A phenylalanine on one of the target's helices offers a binder a broad, hydrophobic ring to lean against. The target is a YmfL family putative regulatory protein from Pseudomonadaceae, possibly a single domain of it, and its partner here is a 66-residue minibinder. All structures and outcomes below are computed predictions, judged at the binding interface, and none is measured.

Target sequence: MNHAILDTRKKVMSKVCTSFAGGIECAATFLGYERAKQLENRVYGSAGSAPMADSEIHALEQVQGTYHLPEYICAMYGGVFVRLPEGVADNVDLHSLSIQAAARRGKVDMLIAAALADGEIDAKEAEEIMAVHRKHVAARHEEVSATIALYAKRA

Starting binder: SIIDKYSLKQVRELVENPDAVKFERGKITVYAKLTKDSLLMVRLKKDKIEIFLYFDGKFYKKVINL

A model of the two together, with the target as the first chain:
């Protein structure tokens, strides 16, 4: 699902904690804090608190199925975060994967063409194009990975 | 209370098939299972099992002493 990439660690920590089921109280419980205020202090840097550790943010994201932290970090390096498919390649239909990757490429191309209809691409259009492009990259990677896994020689 | 139906049986079922776990020093200390309407968490300690349930906007806690 498309969403704007959060561009500061504080935004990442706040989003991950407040969007957690039951909010920051449940997030604090999951992480082992005795009181939600202890976690809140880490999120906002109150009382001289150090920010949450990467492992704490990751633990909350595992429950939620979100990827805010790696998206933020990759953006810091001018990169993109793309999840690798979880590899079960035993009954993979390579033709289907190829069609899906090609379909995603086509969606990217159509969005670019539509955005250029007035000769310029605005920030909202750019975000939409990049979101679909990341889905294409993931689909293409899945296709390539499945091909390698299916035909790999044993060591 | 709704959490009263959660016993050692439900703890065992969660531990056997969690959606997420938290590690501390290489050991799993919290197990979690998320459904569309609830979050069930179990924290294992030496002397007790803490069960947490978020359901219908409310947060419940139950402790089973070992």
């Amino acid at each position: 699902m498309n969403h704007a990439i959060l561009d500061t660690r504080k935004k990442v920590m706040s989003k991950v904690c407040t969007s957690f089921a039951g909010g920051i109280e449940c997030a604090a419980t999951f992480l082992g804090y005795e009181r939600a205020k202890q976690l809140e202090n880490r999120v906002y840097g109150s009382a001289g608190s150090a920010p949450m550790a990467d492992s704490e943010i990751h633990a909350l994201e595992q429950v939620q199925g979100t990827y805010h932290l790696p998206e933020y970090i990759c953006a810091m390096y001018g990169g993109v975060f793309v999840r690798l498919p979880e590899g079960v390649a035993d009954n993979v239909d390579l033709h289907s994967l190829s069609i899906q990757a090609a379909a995603r490429r086509g969606k990217v191309d159509m969005l670019i063409a539509a955005a250029l209809a007035d000769g310029e691409i605005d920030a909202k259009e750019a975000e939409e194009i990049m979101a679909v492009h990341r889905k294409h990259v993931a689909a293409r990677h899945e296709e390539v990975s499945a091909t390698i896994a299916l035909y790999a020689k044993r060591a | 209370s709704i959490i009263d139906k959660y016993s050692l049986k439900q703890v065992r079922e969660l531990v056997e098939n969690p959606d997420a776990v938290k590690f501390e020093r290489g050991k799993i200390t919290v197990y979690a299972k998320l459904t569309k309407d609830s979050l069930l968490m179990v924290r294992l300690k030496k002397d007790k099992i803490e069960i947490f349930l978020y359901f219908d906007g409310k947060f419940y806690k139950k402790v089973i002493n070992l």

That phenylalanine is target F30. The starting binder lays its β-strands over it and over nearby target F20, A21, C26 and T29. Every swap is made in the binder, and each new design is built from and compared with the best so far, called the working design.

## Design 1: L39F

Binder L39, on strand 3, rests against target F20 and A21. With phenylalanine there, predicted binding is essentially unchanged. The ring keeps A21 and trades F20 for C26 as the binder shifts. The larger side chain seems to be accommodated by repositioning, with no net gain, so L39 stays.

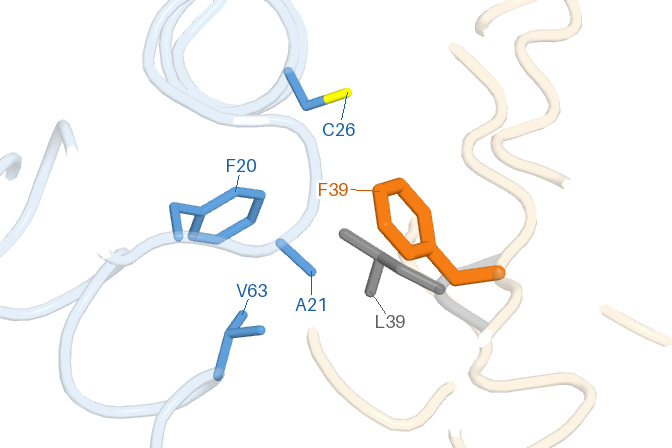
L39F beside target F20, A21, C26 and V63, with the old side chain gray, the new one orange and target residues blue. Only one of the repeated predictions is pictured each time, with dashes for its possible hydrogen bonds; the text counts only contacts that most of the models share.

## Design 2: Y54Q

Binder Y54, on strand 4, covers target A21, G22 and C26. Glutamine underperforms in silico, and no reliable binding arrangement emerges. These small target residues leave a shallow surface, which in the starting design probably suits a flat ring better than a flexible amide. The swap is dropped.

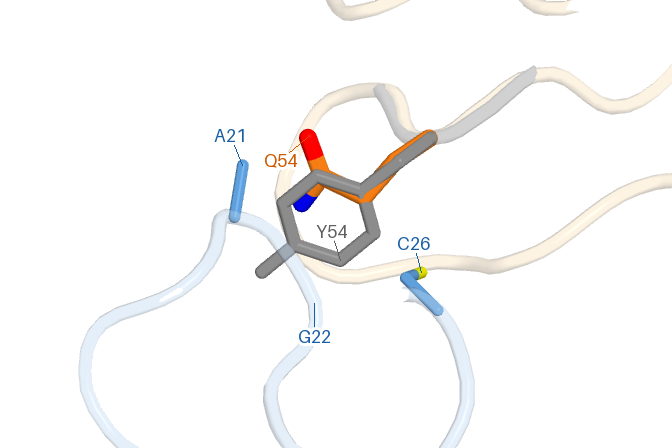
Y54Q laid onto the earlier design's pose, near target A21, G22 and C26.

## Design 3: Y54R

The same tyrosine over target A21, G22 and C26 now becomes arginine. This is expected to reduce affinity, and the binder's placement is again uncertain. Arginine is long enough to reach, but those residues offer no negative charge to pair with, which may explain the loss. Y54 stays.

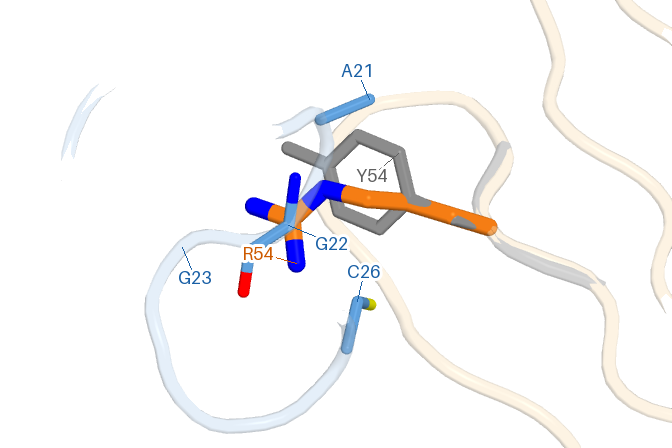
Y54R laid onto the earlier design's pose, near target A21, G22, G23 and C26.

## Design 4: E24L/V30E/L34I/Y54N

In the binder, E24 has no consistent partner, V30 touches target F30, L34 grazes target V63, and Y54 covers the patch around target G22. The design is predicted to bind worse, with no dependable pose, and is set aside. A carboxylate against target F30 is a plausible liability, though the four swaps cannot be judged separately.

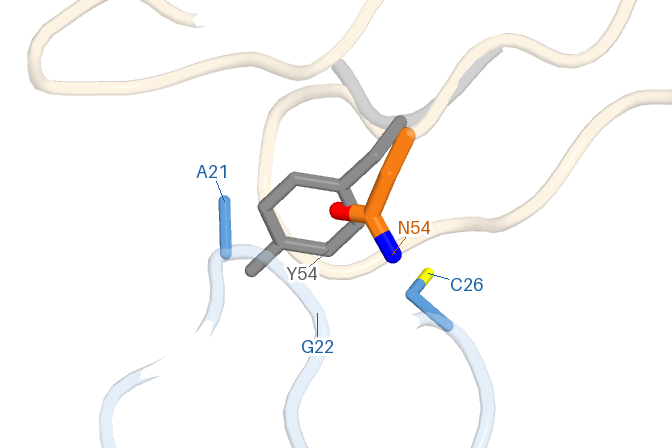
Y54N with target A21, G22 and C26.

## Design 5: K22I/L34I/Y54G/F59L

Binder K22, on strand 1, lies against target F30 and L31 and hydrogen-bonds to the L31 backbone. Binder L34 and Y54 sit as before, while F59, on strand 5, covers target E25, C26 and T29. The modelled interface deteriorates, and the docking becomes uncertain. Glycine removes a whole ring and isoleucine cannot make lysine's hydrogen bond, but neither is isolated as the cause. Nothing is kept.

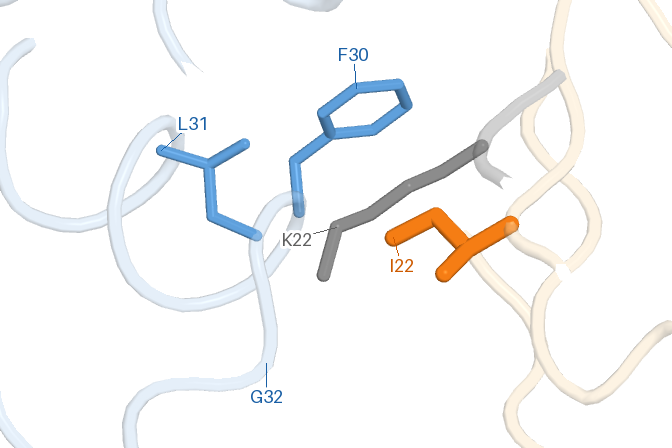
K22I with target F30, L31 and G32.

## Design 6: K22R

This time binder K22, with its packing on target F30 and L31 and its bond to the L31 backbone, is changed alone. Predicted binding is much stronger, and K22R enters the working design.

Arginine keeps the packing but loses the hydrogen bond. Elsewhere, binder M41 gains target C26 while a few other contacts lapse. The flat guanidinium group may suit this surface, but the contacts do not explain so large a gain.

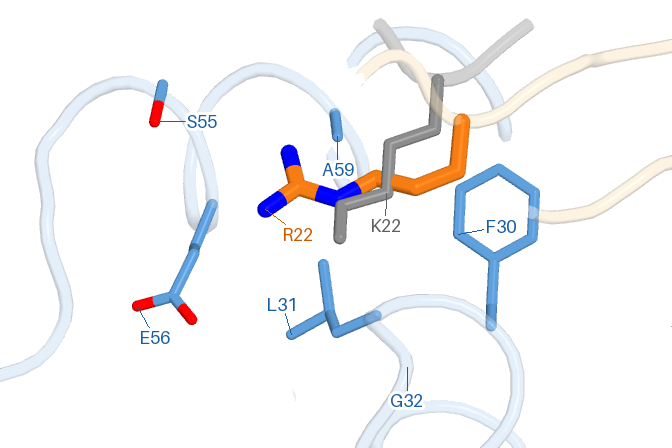
K22R with target F30, L31, G32, S55, E56 and A59.

## Design 7: F52L

Binder F52, on strand 4, sits against target T29. Leucine is expected to reduce affinity sharply, and it leaves no trustworthy pose. Both side chains are hydrophobic, so the ring's reach or flat shape is probably what matters, whether for covering T29 or for bracing neighbouring binder residues. F52 stays.

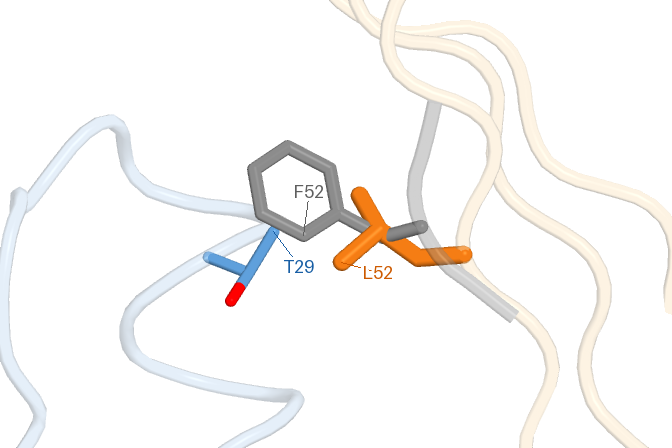
F52L with target T29.

## Design 8: V42A

Binder V42, on strand 3, makes no lasting contact with the target. Alanine performs about equally in silico and is not adopted. It makes no contact either, although binder K27 gains a salt bridge to target E34, and binder V30 and A32 leave target F30. Strand side chains alternate between faces, so position 42 probably points away from the target.

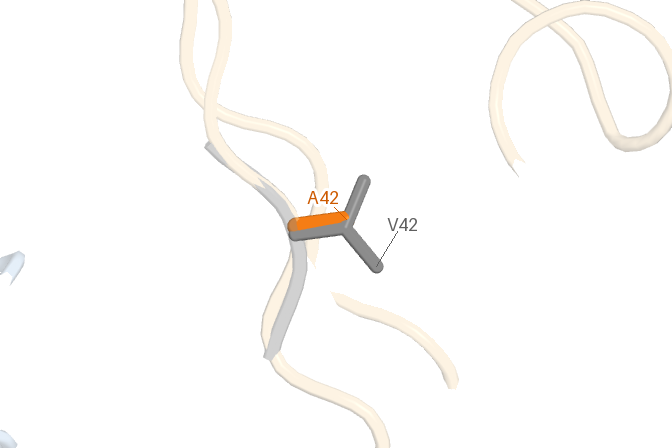
V42A, with no target residue close enough to draw.

## Design 9: M41A/R43K/E50P/Y54Q

Binder M41 spans target C26, T29 and F30, and R43 bonds to the backbone of target Y33 and forms a salt bridge with E34. Binder E50 lies near that same glutamate, and Y54 covers target G22 and C26. Predicted binding is far weaker, with no settled arrangement, and the design is discarded. Y54Q was already unfavourable alone. Shortening the central methionine and putting proline in a strand may add to the cost.

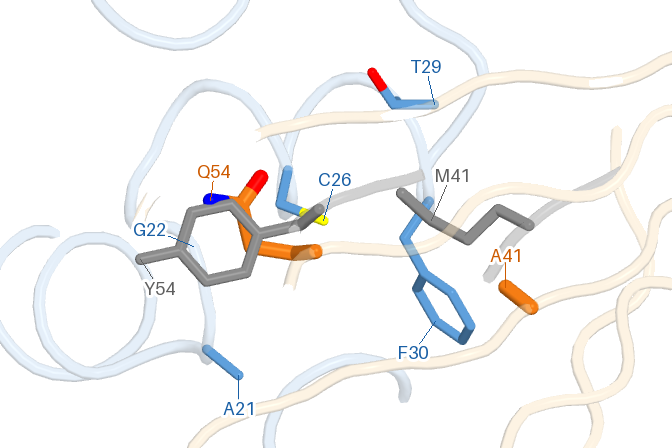
Y54Q and M41A with target A21, G22, C26, T29 and F30.

## Design 10: Y54F

Binder Y54, resting on target G22 and C26, loses only its hydroxyl. The modelled interface holds level. Phenylalanine covers both residues and reaches target A21 too. Beside the glutamine and arginine results, this suggests that the ring does the useful work here. The working design keeps tyrosine.

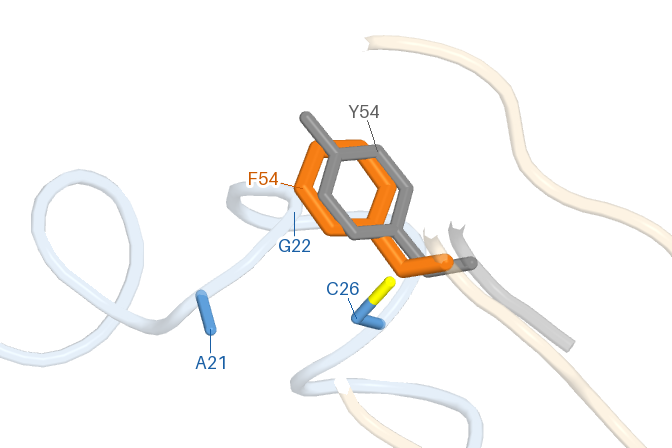
Y54F with target A21, G22 and C26.

## Design 11: E50D

Binder E50, on strand 4, sits close to the like charge of target E34. The shorter aspartate is predicted to bind worse and is not kept. It has no regular target contact, and binder R43 regains a bond to the target T29 backbone. Both changes look helpful, so the contacts do not account for the result. Aspartate's poorer fit to β-strands is one possibility.

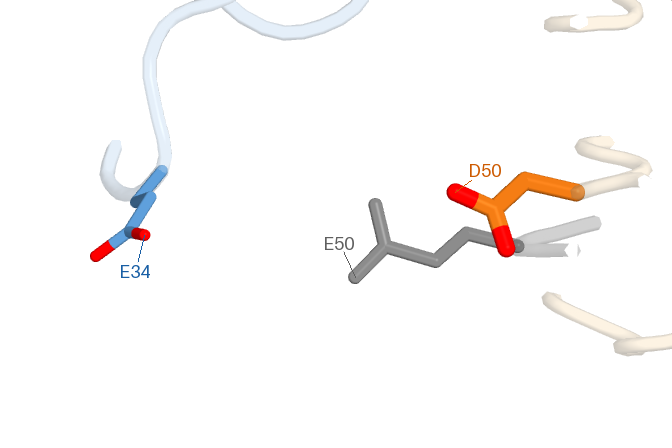
E50D with target E34.

## Design 12: V21A/R22M/L39K/F52I

Binder V21 brushes target F30, R22 lies on target F30 and L31, L39 touches target F20 and C26, and F52 meets target T29. The combination underperforms badly in silico, yields no credible pose and is dropped. Losing the ring at 52 echoes F52L, while removing the arginine or placing lysine on a hydrophobic patch could also contribute.

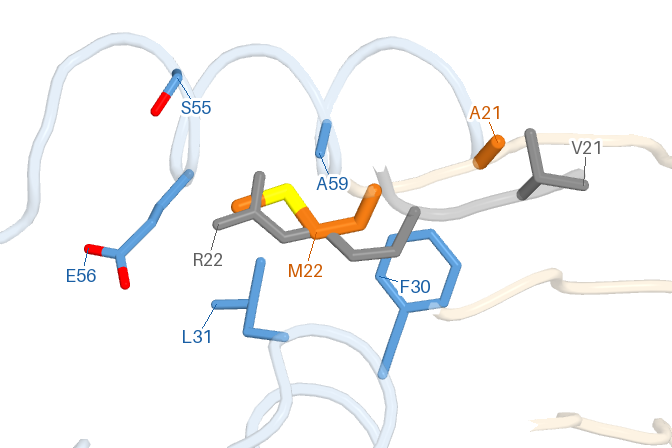
R22M and V21A with target F30, L31, S55, E56 and A59.

## Design 13: E16N/L44I/F52Y/F59L

Binder E16, in the helix, and L44, on strand 3, have no stable target contacts. Binder F52 meets target T29, and F59 covers target E25, C26 and T29. The modelled interface improves greatly, and all four swaps join the working design.

Binder Y52 keeps a ring on target T29, L59 retains target E25 and C26, and N16 and I44 still have no partners. The binder shifts, so that its V21 packs against target F30, Q62 and V63 while its R22 leaves target F30 and L31. The gain may come from this new seating, but no single swap can take the credit.

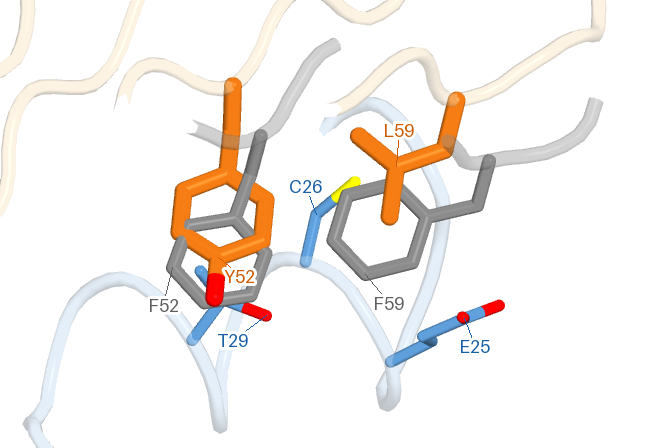
F59L and F52Y with target E25, C26 and T29.

## Design 14: F23H/R25Y/K45N/L59Y

On strand 1, binder F23 now nestles among target F30, L31, E56 and A59. Binder R25 hydrogen-bonds to target Y33 and the L31 backbone and forms a salt bridge with E56. Binder K45, in a loop, pairs with target E34, and L59 touches target E25 and C26.

The design is predicted to bind far worse and is rejected. The pose moves, and binder H23, Y25 and N45 all lose steady contact. Binder Y59 gains a hydrogen bond to target T29, apparently too little to offset the lost packing and charge pairs.

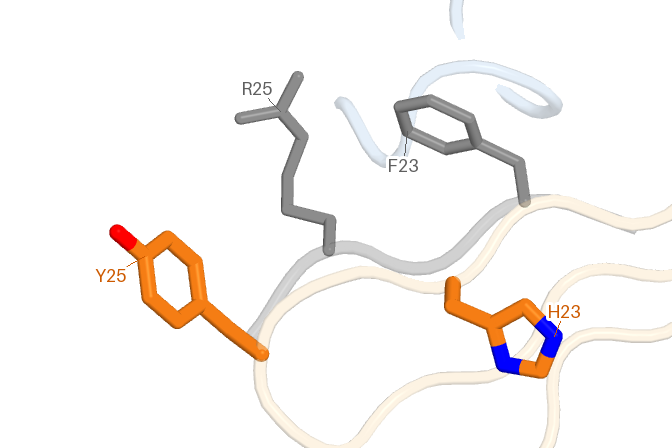
R25Y and F23H, with the old binder laid onto the new pose and no target residue close enough to draw.

## Design 15: F23I/L34D/Y52F/L59R

Binder F23 fills the space by target F30 and L31, L34 touches target Q64, Y52 meets target T29, and L59 lies on target E25 and C26. These swaps are expected to reduce affinity greatly, and no placement is reliable. Isoleucine may be too small at 23, and two new charges replace leucine contacts, but the causes remain entangled. None is carried forward.

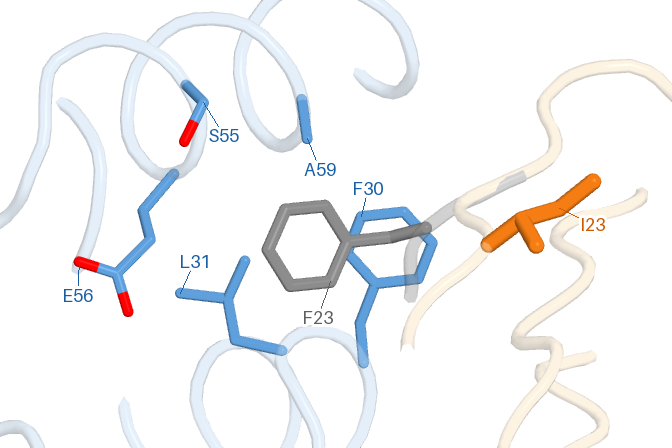
F23I laid onto the earlier design's pose, near target F30, L31, S55, E56 and A59.

## Design 16: F55K

Binder F55, on strand 4, has no persistent target contact. Lysine leaves predicted binding much as it was and finds no partner either. Even a drastic chemical change seems to matter little to the interface from this position. F55 stays.

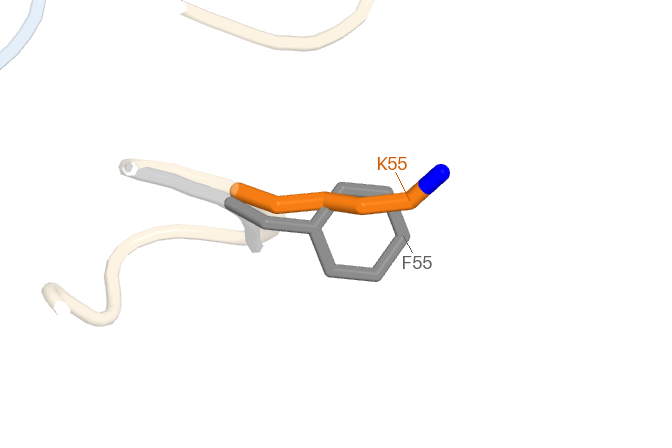
F55K, with no target residue close enough to draw.

## Design 17: L34F

Binder L34, on strand 2, leans on target Q64. Phenylalanine is predicted to bind about as well. Its ring touches target A21 instead, suggesting a roomy edge where one contact can stand in for another. The working design is unchanged.

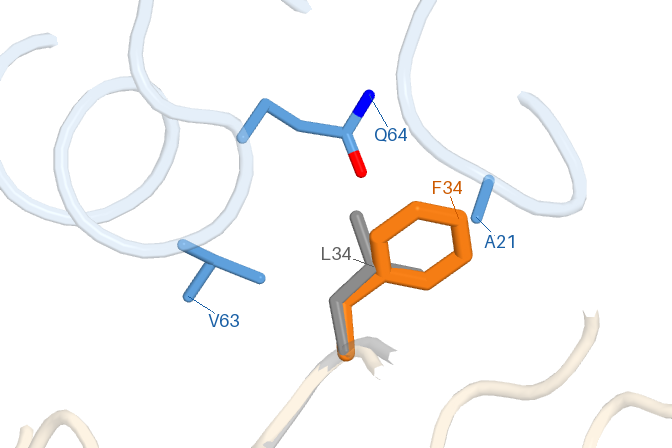
L34F with target A21, V63 and Q64.

## Design 18: F23W/I28L/L34R/Y54N

Binder F23 sits among target F30, L31, E56 and A59, and I28 skims target G32 and E34. Binder L34 touches target Q64, and Y54 covers target A21, G22 and C26. The design performs on a par in silico and is not adopted.

Binder W23 keeps the phenylalanine's contacts, adds target S55 and hydrogen-bonds to the target L31 backbone. Binder L28 packs against target G32, and R34 bonds to target Q64. Meanwhile, binder N54 retains only target C26, and the K45 salt bridge disappears. Gains may be cancelling losses, or the ring at 54 may matter less in this pose.

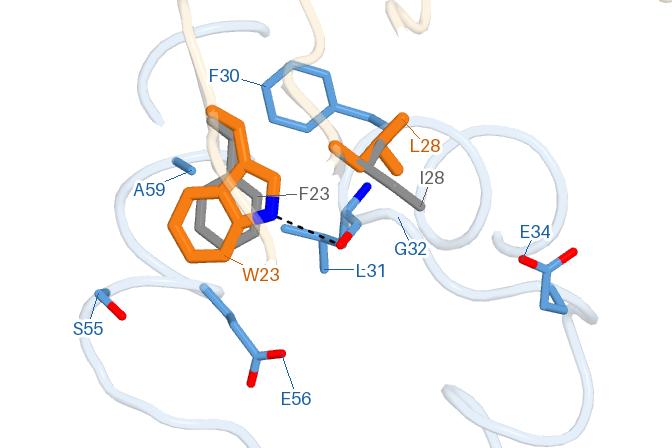
F23W and I28L with target F30, L31, G32, E34, S55, E56 and A59.

## The overall picture

Design 13 is the best overall, carrying E16N/K22R/L44I/F52Y/F59L. Its interface is modelled with confidence, and it is predicted to bind far better than the start.

Final binder: SIIDKYSLKQVRELVNNPDAVRFERGKITVYAKLTKDSLLMVRIKKDKIEIYLYFDGKLYKKVINL

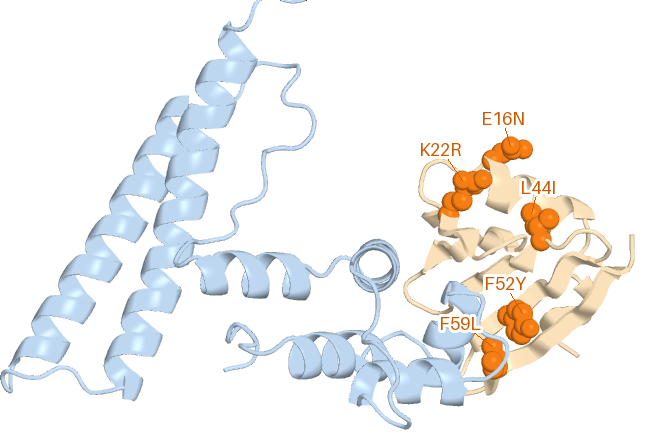
The whole final complex, with the target pale blue, the binder pale orange and side chains that differ from the start as orange spheres.

The predictions favor a hydrophobic sheet face around target F30, supplied by binder V21, F23, V30, A32 and M41, with L39 and L59 extending it toward target F20 and C26. A large aromatic appears to suit position 23, although it was only varied alongside other swaps. Position 52 favors phenylalanine or tyrosine against target T29, and either ring serves at 54 over target A21, G22 and C26.

At the rim, the models pair positive charges with the target's glutamates: binder R25 with E56, and binder R43 and K45 with E34. Both arginines also bond to the target backbone. Arginine at binder 22 was strongly favored over lysine in the earlier pose, though it later leaves its original partners. Binder positions 34, 42 and 55 look more forgiving.

The predictions argue against leucine at binder 52, aspartate at 50, and glutamine or arginine at 54, although asparagine at 54 was tolerated in one combination. With less certainty, they also discourage shrinking the side chains at 23 and 41, placing charges on the central hydrophobic patch, or stripping the rim of its salt bridges.